Antibody replacements against an acyl carrier protein from Okeania

The target is an acyl carrier protein from Okeania: MNEQRTEQYYELIDKLVKCPNGKEPDVLDENIELVDAGFVSVLMQVGQAQIHHGNQDGAKFLFHLARELAKQLGLYPDPEAATTPAH

The starting antibody Fv, with VH and VL each numbered sequentially: VH: QVQLVESGGGVVQPGRSLRLSCAASGFTFSKAIMHWVRQAPGKGLEWVAVIIDELDYEYSVDSVKGRFTISRDNSKNTLFLQMNSLRAEDTAVYYCAKFDLVNISSDEDFVWGQGTTVTVSS VL: QSVLTQPPSVSAAPGQKVTISCSGSSSIMEVLGISWYQQLPGTAPKLLIYDNNKRASGIPDRFSGSKSGTSTTLGITGLQTGDEADYYCGTNDFAYLRRVFGGGTKLTVL

In silico complex, binder last:
């Protein structure tokens, strides 16, 4: 993943964190070319950093977003299994 | 130095209960992602359960769901595994473990206890 | 069935080198770092490699990790009889925030 792409991912995360509640789908739609496995990876890394800094709300938001995008991108089995354990 | 010490294993009959404990030291326990992992005799490692306080999240493998409960007491730096309705297939060494979710930034983010043995037999 | 696939066994003579593979789905291999563990007989697993290729503290440089496409490899050079152990790869499954392990590889040093 190149440095420019990584900066674009961080900028998208910043937009998502700062946008009004409920506008995250609009921000994602406007930036759909960035919504890929690399973005999910960066979301998880930033979310884990929030755990280490004790930012519970930030961590919950970023992990929730990463898990939802992973389902939509088909990175894990069967979207209907999102509320049940994988085998 | 990060340390994890398990206790509470033993020999029990099927259908009985056991509670495993894991005493933790050397890190900020309340912010750590904690796991139980088991290994049946002659078999590989099987992840059992995770607890993440920062996310209000707990999850366990299907074979133990409804029977085992992972919990923690942050004031005592202690992780627990309550094991109810034990079966012969639950016979294993149970390890307490500290693992991060994504990338490990230091080898202290991958720590295992020594394990405690649970034997379920008639 | 394990999410991560390893060969069940490998063997080589002392002084030789061996590699142990660990493969998973392309999505897992693109997103998550792989760790490697050594389990000597009768002991708890010990971390060798984290984040695909970083050695844990105290691990000699004859142990190495690498990533190639959808596969991750543990390499061991200058094999010693004390390297005879079970080796596991592991990673996280972030859809369920759980840990997954490979089935393990038994290394025999002949």
């Amino acid at each position: 993943m190149n440095e420019q792409r990584t900066e674009q991912y961080y900028e998208l995360i910043d937009k998502l964190v700062k946008c009004p509640n409920g506008k995250e789908p609009d921000v994602l739609d406007e930036n759909i070319e960035l919504v890929d496995a690399g973005f999910v990876s960066v979301l998880m890394q930033v979310g884990q950093a929030q755990i280490h800094h004790g930012n519970q709300d930030g961590a919950k938001f970023l992990f929730h977003l990463a898990r939802e995008l992973a389902k939509q991108l088909g990175l894990y089995p069967d979207p209907e299994a999102a509320t049940t354990p994988a085998h | 130095q990060v340390q994890l010490v398990e206790s509470g294993g033993g020999v029990v009959q099927p259908g009985r209960s056991l509670r495993l404990s894991c005493a933790a030291s050397g890190f900020t326990f309340s912010k750590a992602i904690m796991h139980w992992v088991r290994q049946a005799p002659g078999k590989g490692l099987e992840w059992v359960a995770v607890i993440i306080d920062e996310l209000d999240y707990e999850y366990s493998v299907d074979s133990v769901k409804g029977r085992f409960t992972i919990s923690r007491d942050n004031s005592k730096n202690t992780l627990f595994l309550q094991m109810n309705s034990l079966r012969a297939e639950d016979t294993a060494v149970y390890y307490c473990a500290k693992f991060d979710l994504v990338n490990i930034s230091s080898d202290e983010d991958f720590v295992w206890g020594q394990g405690t043995t649970v034997t379920v037999s008639s | 069935q394990s999410v991560l696939t390893q060969p069940p066994s490998v063997s080589a003579a002392p002084g030789q080198k061996v590699t142990i593979s660990c493969s998973g789905s392309s999505s897992i291999m693109e997103v998550l770092g792989i760790s490697w563990y050594q389990q000597l007989p009768g002991t708890a697993p010990k971390l060798l490699i984290y984040d695909n290729n970083k050695r844990a503290s105290g691990i000699p440089d004859r142990f190495s990790g690498s990533k190639s496409g959808t596969s991750t490899t543990l390499g061991i050079t200058g094999l010693q009889t004390g390297d005879e152990a079970d080796y596991y790869c592991g990673t996280n499954d972030f859809a369920y925030l759980r840990r997954v392990f490979g089935g393990g590889t038994k290394l025999t040093v002949l």

Every structure and every effect on binding described here is a computer model's judgment, not a measurement.

1. What happens with asparagine in place of VH Asp100 and tyrosine in place of VL Arg98? Prediction: The pair is expected to impair binding severely. Asp100 rests against target Gln48 and hydrogen-bonds to target His52, while Arg98 has no steady partner. The mutant cannot be placed reliably on the target, so its contacts offer no explanation. The starting sequence remains the working design.

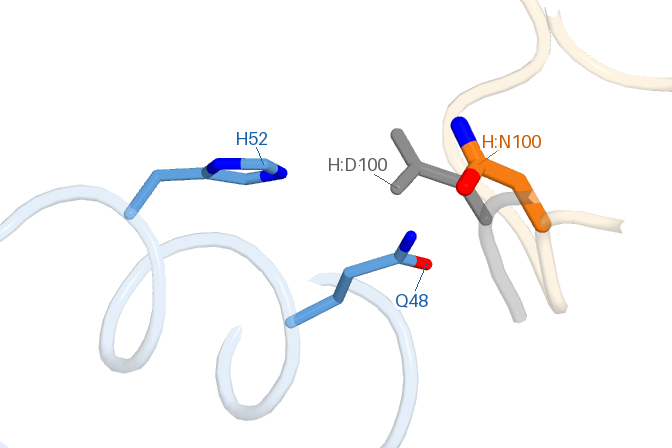
Asparagine in place of VH Asp100 near target Gln48 and His52, with the old side chain gray, the new one orange and the target's residues blue. In every panel, a dashed line is a polar contact in that particular model; the text goes by what most predictions agree on, which may be fewer bonds.

2. How does the design fare with leucine in place of VH Glu54 and lysine in place of VL Arg98? Prediction: It scores about level with the working design and is not kept. Leu54 preserves the contact with target Ile51 and the backbone hydrogen bond to target Gln56, suggesting that neither needs glutamate's charge. Lys98 adds a salt bridge to target Asp78, without a net benefit to the mutant.

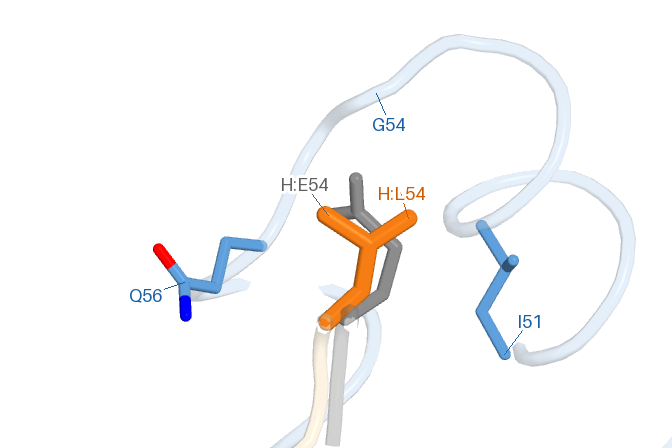
Leucine in place of VH Glu54, with target Ile51, Gly54 and Gln56.

3. What follows from methionine in place of VH Leu101 and phenylalanine in place of VL Asp93? Prediction: The combination is computed to be highly unfavorable and is dropped. Leu101 lies against target Phe63 and hydrogen-bonds through its backbone to target Gln48; Asp93 meets target Tyr76. The mutant has no dependable modelled arrangement, and either replacement could be responsible.

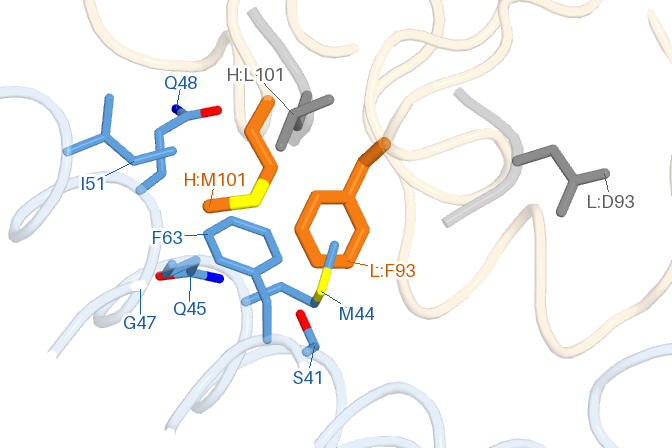
Methionine in place of VH Leu101 and phenylalanine in place of VL Asp93, overlaid on the earlier pose near target Met44, Gln48 and Phe63.

4. What about glycine in place of VH Glu54, tyrosine in place of VH Asp100 and isoleucine in place of VL Leu97? Prediction: This mutant scores far below the working design. The original residues contact target Ile51 and Gln56, Gln48 and His52, and Arg67, respectively. Their successors cannot be located with confidence. Both mutants lacking Asp100 fare badly, which hints at a sensitive position without isolating it.

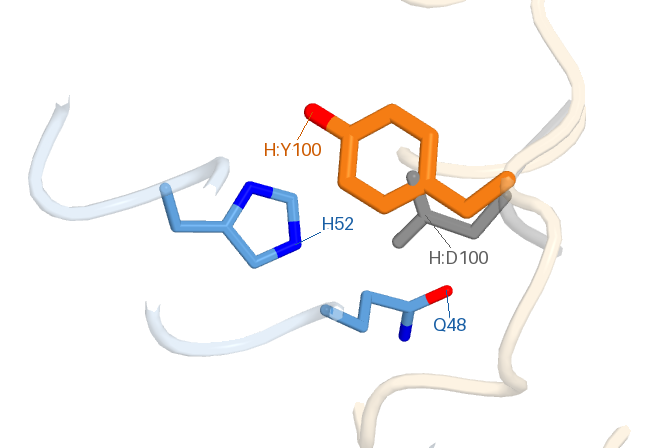
Tyrosine in place of VH Asp100, overlaid on the earlier pose beside target Gln48 and His52.

5. What is the effect of tryptophan in place of both VH Ile52 and VL Tyr96? Prediction: Computed binding is much poorer, and the working design stands. Ile52 only grazes target Ile51, whereas Tyr96 lies against target Ala81 and Pro85. The larger rings may be hard to accommodate, but the modelled complex is too uncertain to show this.

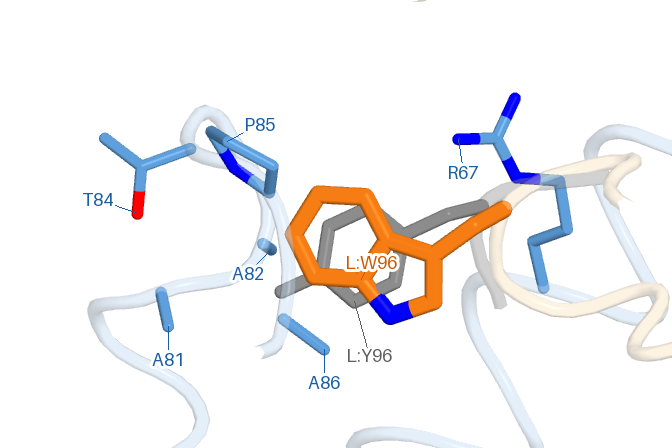
Tryptophan in place of VL Tyr96, overlaid on the earlier pose near target Arg67, Ala81 and Pro85.

6. How do valine in place of VH Glu54 and methionine in place of VL Ser26 perform? Prediction: Together they are predicted to improve binding, and the mutant becomes the working design. Val54 keeps the contact with target Ile51 and the backbone bond to target Gln56, and now also nestles against target Gly54 and Gln56. Met26 brushes target Leu75, where serine had no steady contact. Added nonpolar contact may help at either site.

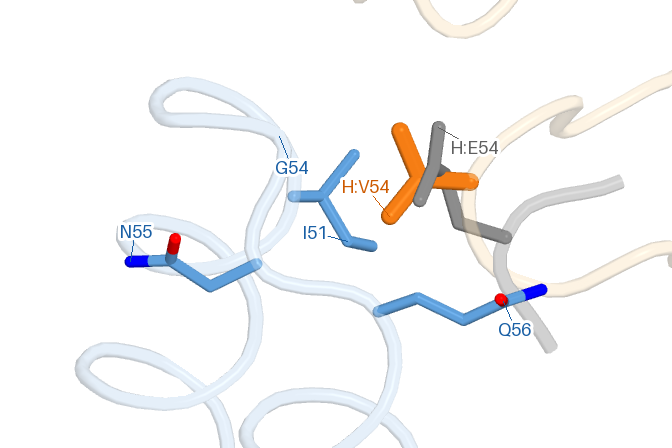
Valine in place of VH Glu54, with target Ile51, Gly54, Asn55 and Gln56.

7. What comes of serine in place of VH Ile33, threonine in place of VH Asp56 and tyrosine in place of VL Gly33? Prediction: The mutant scores far above the working design, and all three are carried forward. VH Ser33 gives up contact with target Ile51, Thr56 trades a salt bridge with target Lys60 for a hydrogen bond, and VL Tyr33 lightly meets target Ser41 and Gln45. Elsewhere, VL Ser27 and Asn92 gain backbone hydrogen bonds to target Leu75 and Tyr76, and VL Ile28 reaches target Ala37, while VH Asp100 loses its contacts. Better seating of VL may explain the gain, though no single replacement can be credited.

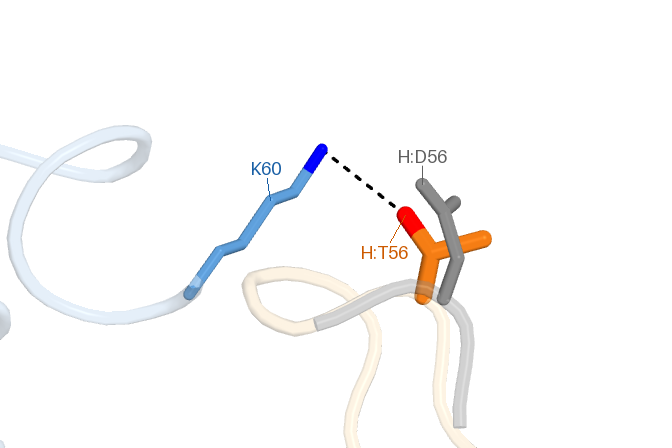
Threonine in place of VH Asp56 beside target Lys60, with the old binder overlaid on the new pose.

8. What happens with aspartate in place of each of VH Ser30, Thr56 and Glu108? Prediction: Computed binding is essentially unchanged, so the working design stays. Positions 30 and 108 have no steady target partner before or after. Asp56 restores the salt bridge to target Lys60, which suggests that this lysine accepts either a charged or a neutral polar partner.

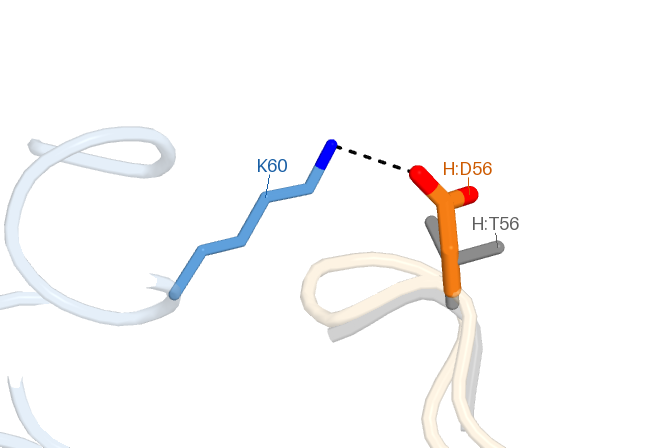
Aspartate in place of VH Thr56, beside target Lys60.

9. How does a mutant fare with valine in place of VL Ile28, tryptophan in place of VL Tyr96 and isoleucine in place of VL Leu97? Prediction: The set is computed to be strongly unfavorable and is discarded. In the working design, Ile28 contacts target Ala37, Leu75 and Tyr76; Tyr96 now meets target Lys71 and Pro79; and Leu97 touches target Met44 and Arg67. Each replacement preserves chemical class, yet no reliable complex emerges, so shape may matter.

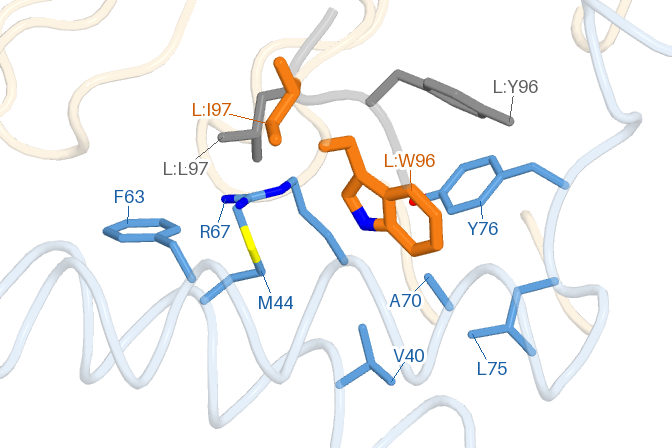
Tryptophan in place of VL Tyr96 and isoleucine in place of VL Leu97, overlaid on the earlier pose near target Met44, Arg67 and Tyr76.

10. What about aspartate in place of VH Thr56 with tyrosine in place of VL Phe94? Prediction: This pair is computed to be favorable and enters the working design. Asp56 turns the hydrogen bond with target Lys60 into a salt bridge. Tyr94 retains contact with target Val40, Met44 and Tyr76, including the backbone bond to Tyr76, but leaves target Ser41. Since Asp56 brings no evident gain in mutant 8, tyrosine is the likelier contributor, although its contacts do not show why.

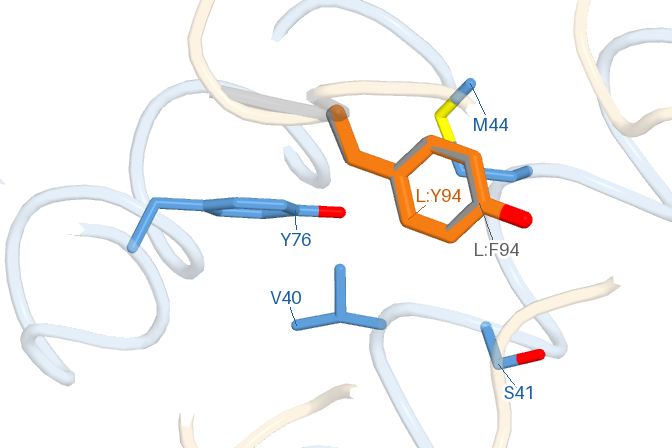
Tyrosine in place of VL Phe94, with target Val40, Ser41, Met44 and Tyr76.

11. What results from glutamine in place of VH Leu101 and threonine in place of VH Ile104? Prediction: They are predicted to impair binding and are not kept. Gln101 still meets target Phe63 but loses the backbone bond to target Gln48, and Thr104 loses isoleucine's contact with target Gln45. VH Asp100 and Ser105 also stop hydrogen-bonding to that Gln48. Nonpolar side chains may hold this loop where its polar groups can reach the target.

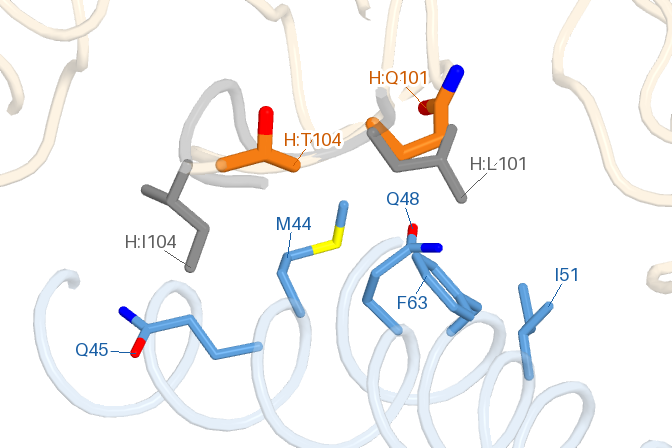
Glutamine in place of VH Leu101 and threonine in place of VH Ile104, with target Gln45, Gln48 and Phe63.

12. How do leucine in place of VL Tyr94 and glutamine in place of VL Tyr96 perform? Prediction: The mutant scores far below the working design and is set aside. It removes the rings lying against target Val40, Met44 and Tyr76 and against target Lys71 and Pro79. Losing broad aromatic surfaces is a plausible cause, but the new contacts cannot be modelled with confidence.

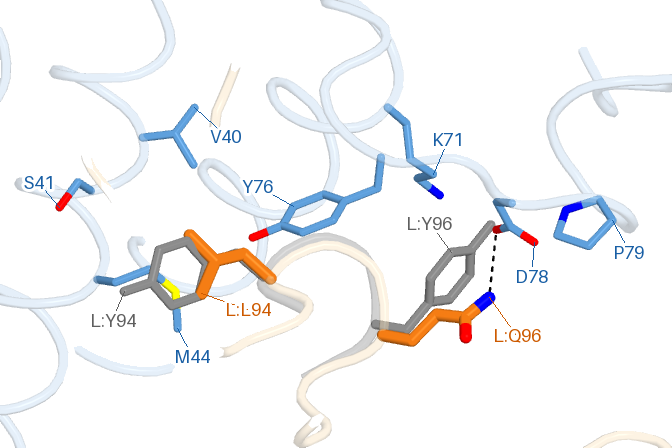
Leucine in place of VL Tyr94 and glutamine in place of VL Tyr96, with target Val40, Met44, Lys71, Tyr76 and Pro79.

13. What follows from glutamine in place of VH Tyr59, leucine in place of VL Ile28 and alanine in place of VL Val31? Prediction: These are expected to impair binding greatly, and none is retained. Ile28 spans target Ala37, Val40, Leu75 and Tyr76, whereas leucine reaches only Tyr76. Ala31 keeps target Ala37 but loses Ser41, and Gln59 loses a faint touch on target Pro79. The backbone bond between VL Ser27 and target Leu75 also disappears, suggesting a loosened first VL loop.

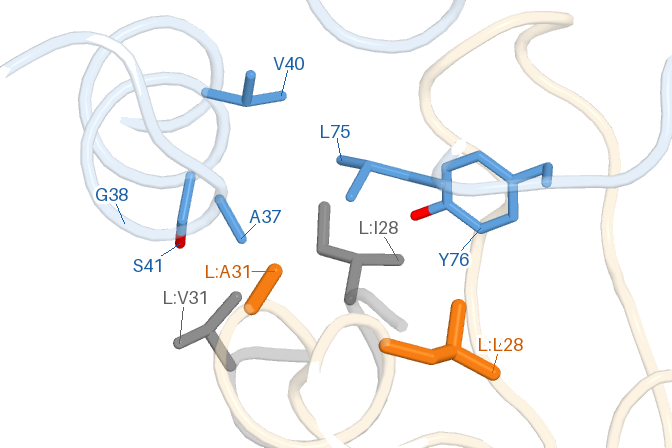
Leucine in place of VL Ile28 and alanine in place of VL Val31, with target Ala37, Val40, Ser41, Leu75 and Tyr76.

14. What is the effect of valine in place of VH Leu55 and phenylalanine in place of VL Met26? Prediction: The pair is computed to be roughly neutral and is not adopted. Like leucine, Val55 contacts target Ala59, Lys60 and Phe63. Phe26 keeps target Tyr76 and adds Pro77, while VH Val54 loses its backbone bond to target Gln56. Both replaced positions seem to allow some variation in nonpolar size.

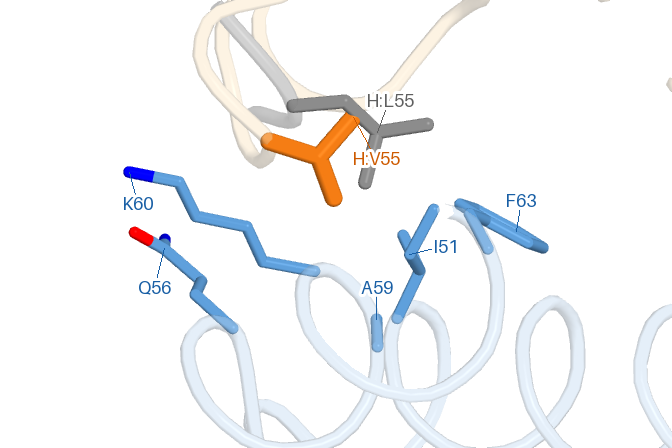
Valine in place of VH Leu55, with target Ala59, Lys60 and Phe63.

15. What happens with phenylalanine in place of both VL Tyr96 and VL Arg98? Prediction: The result scores far below the working design, which stands. Phe96 still meets target Lys71 and Pro79, and Phe98 loses only a glancing contact with that proline. These local changes explain little. Farther away, hydrogen bonds from VH Ser105 to target Gln48 and from VL Ser27 to target Leu75 vanish, perhaps reflecting a wider shift.

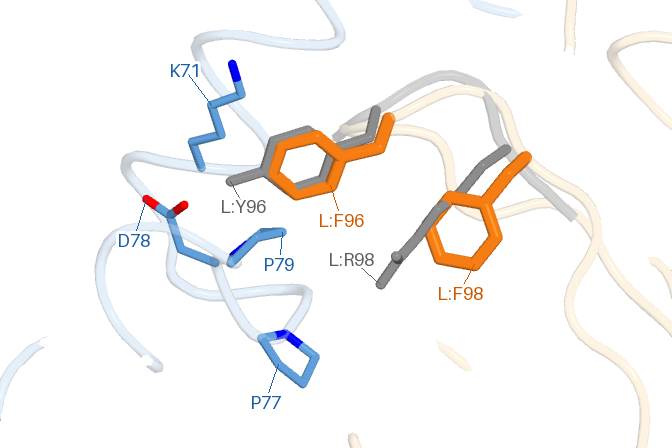
Phenylalanine in place of VL Tyr96 and VL Arg98, with target Lys71, Pro77, Asp78 and Pro79.

16. What comes of glutamine in place of VH Tyr59 and tyrosine in place of both VH Ser105 and VL Leu32? Prediction: The combination is computed to be very unfavorable and is dropped. Tyr105 leans on target Gln48 without serine's hydrogen bond, and VH Leu101 loses its backbone bond to the same residue, possibly through crowding. Gln59 no longer grazes target Pro79, and Tyr32 only skims target Leu75 and Tyr76. The VL Ser27 bond to target Leu75 is lost again.

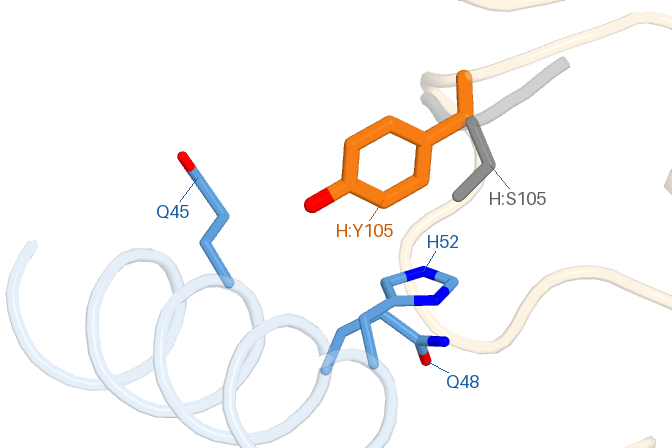
Tyrosine in place of VH Ser105, with target Gln45, Gln48 and His52.

The best design overall is mutant 10, which scores far above the start and has a confidently predicted interface. It carries VH Ser33 and Val54 and VL Met26, Tyr33 and Tyr94, with VH Asp56 restored: VH: QVQLVESGGGVVQPGRSLRLSCAASGFTFSKASMHWVRQAPGKGLEWVAVIIDVLDYEYSVDSVKGRFTISRDNSKNTLFLQMNSLRAEDTAVYYCAKFDLVNISSDEDFVWGQGTTVTVSS VL: QSVLTQPPSVSAAPGQKVTISCSGSMSIMEVLYISWYQQLPGTAPKLLIYDNNKRASGIPDRFSGSKSGTSTTLGITGLQTGDEADYYCGTNDYAYLRRVFGGGTKLTVL

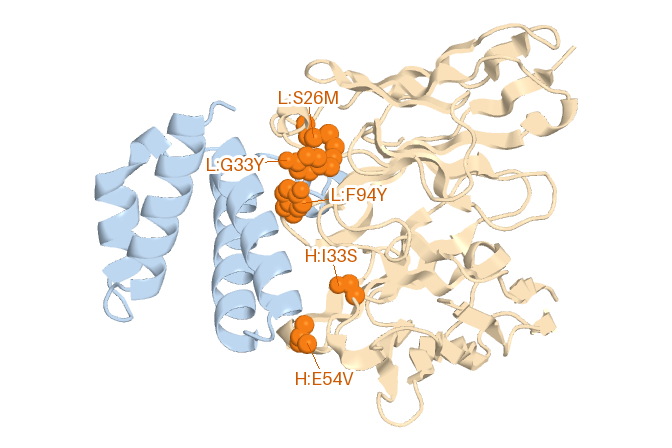
The whole final complex, with the target pale blue, the binder pale orange and side chains that differ from the start as orange spheres.

On VH, the predictions favor nonpolar Leu101, Val102 and Ile104 against the target patch formed by Met44, Gln45 and Phe63. Target Gln48 takes hydrogen bonds from this loop's backbone and from small polar Asp100 and Ser105. Nearby, they favor valine at VH 54 against target Ile51 and Gln56, leucine or valine at VH 55 against target Phe63, and aspartate or threonine at VH 56 for target Lys60.

On VL, they favor branched Ile28 and Val31 around target Ala37, Tyr33 hydrogen-bonding to target Gln45, Tyr94 against target Val40, Met44 and Tyr76, Tyr96 against target Lys71 and Pro79, and Leu97 against target Met44 and Arg67. The backbone bond from VL Ser27 to target Leu75 appears worth preserving, since several poorer mutants lose it.

The predictions argue against making the nonpolar residues at VH 101 and 104 polar, adding bulk at VH 105, or replacing VH Asp100, VL Ile28 or VL Tyr96, even with similar residues. Because every mutant combines replacements, these cautions are inferences rather than isolated effects.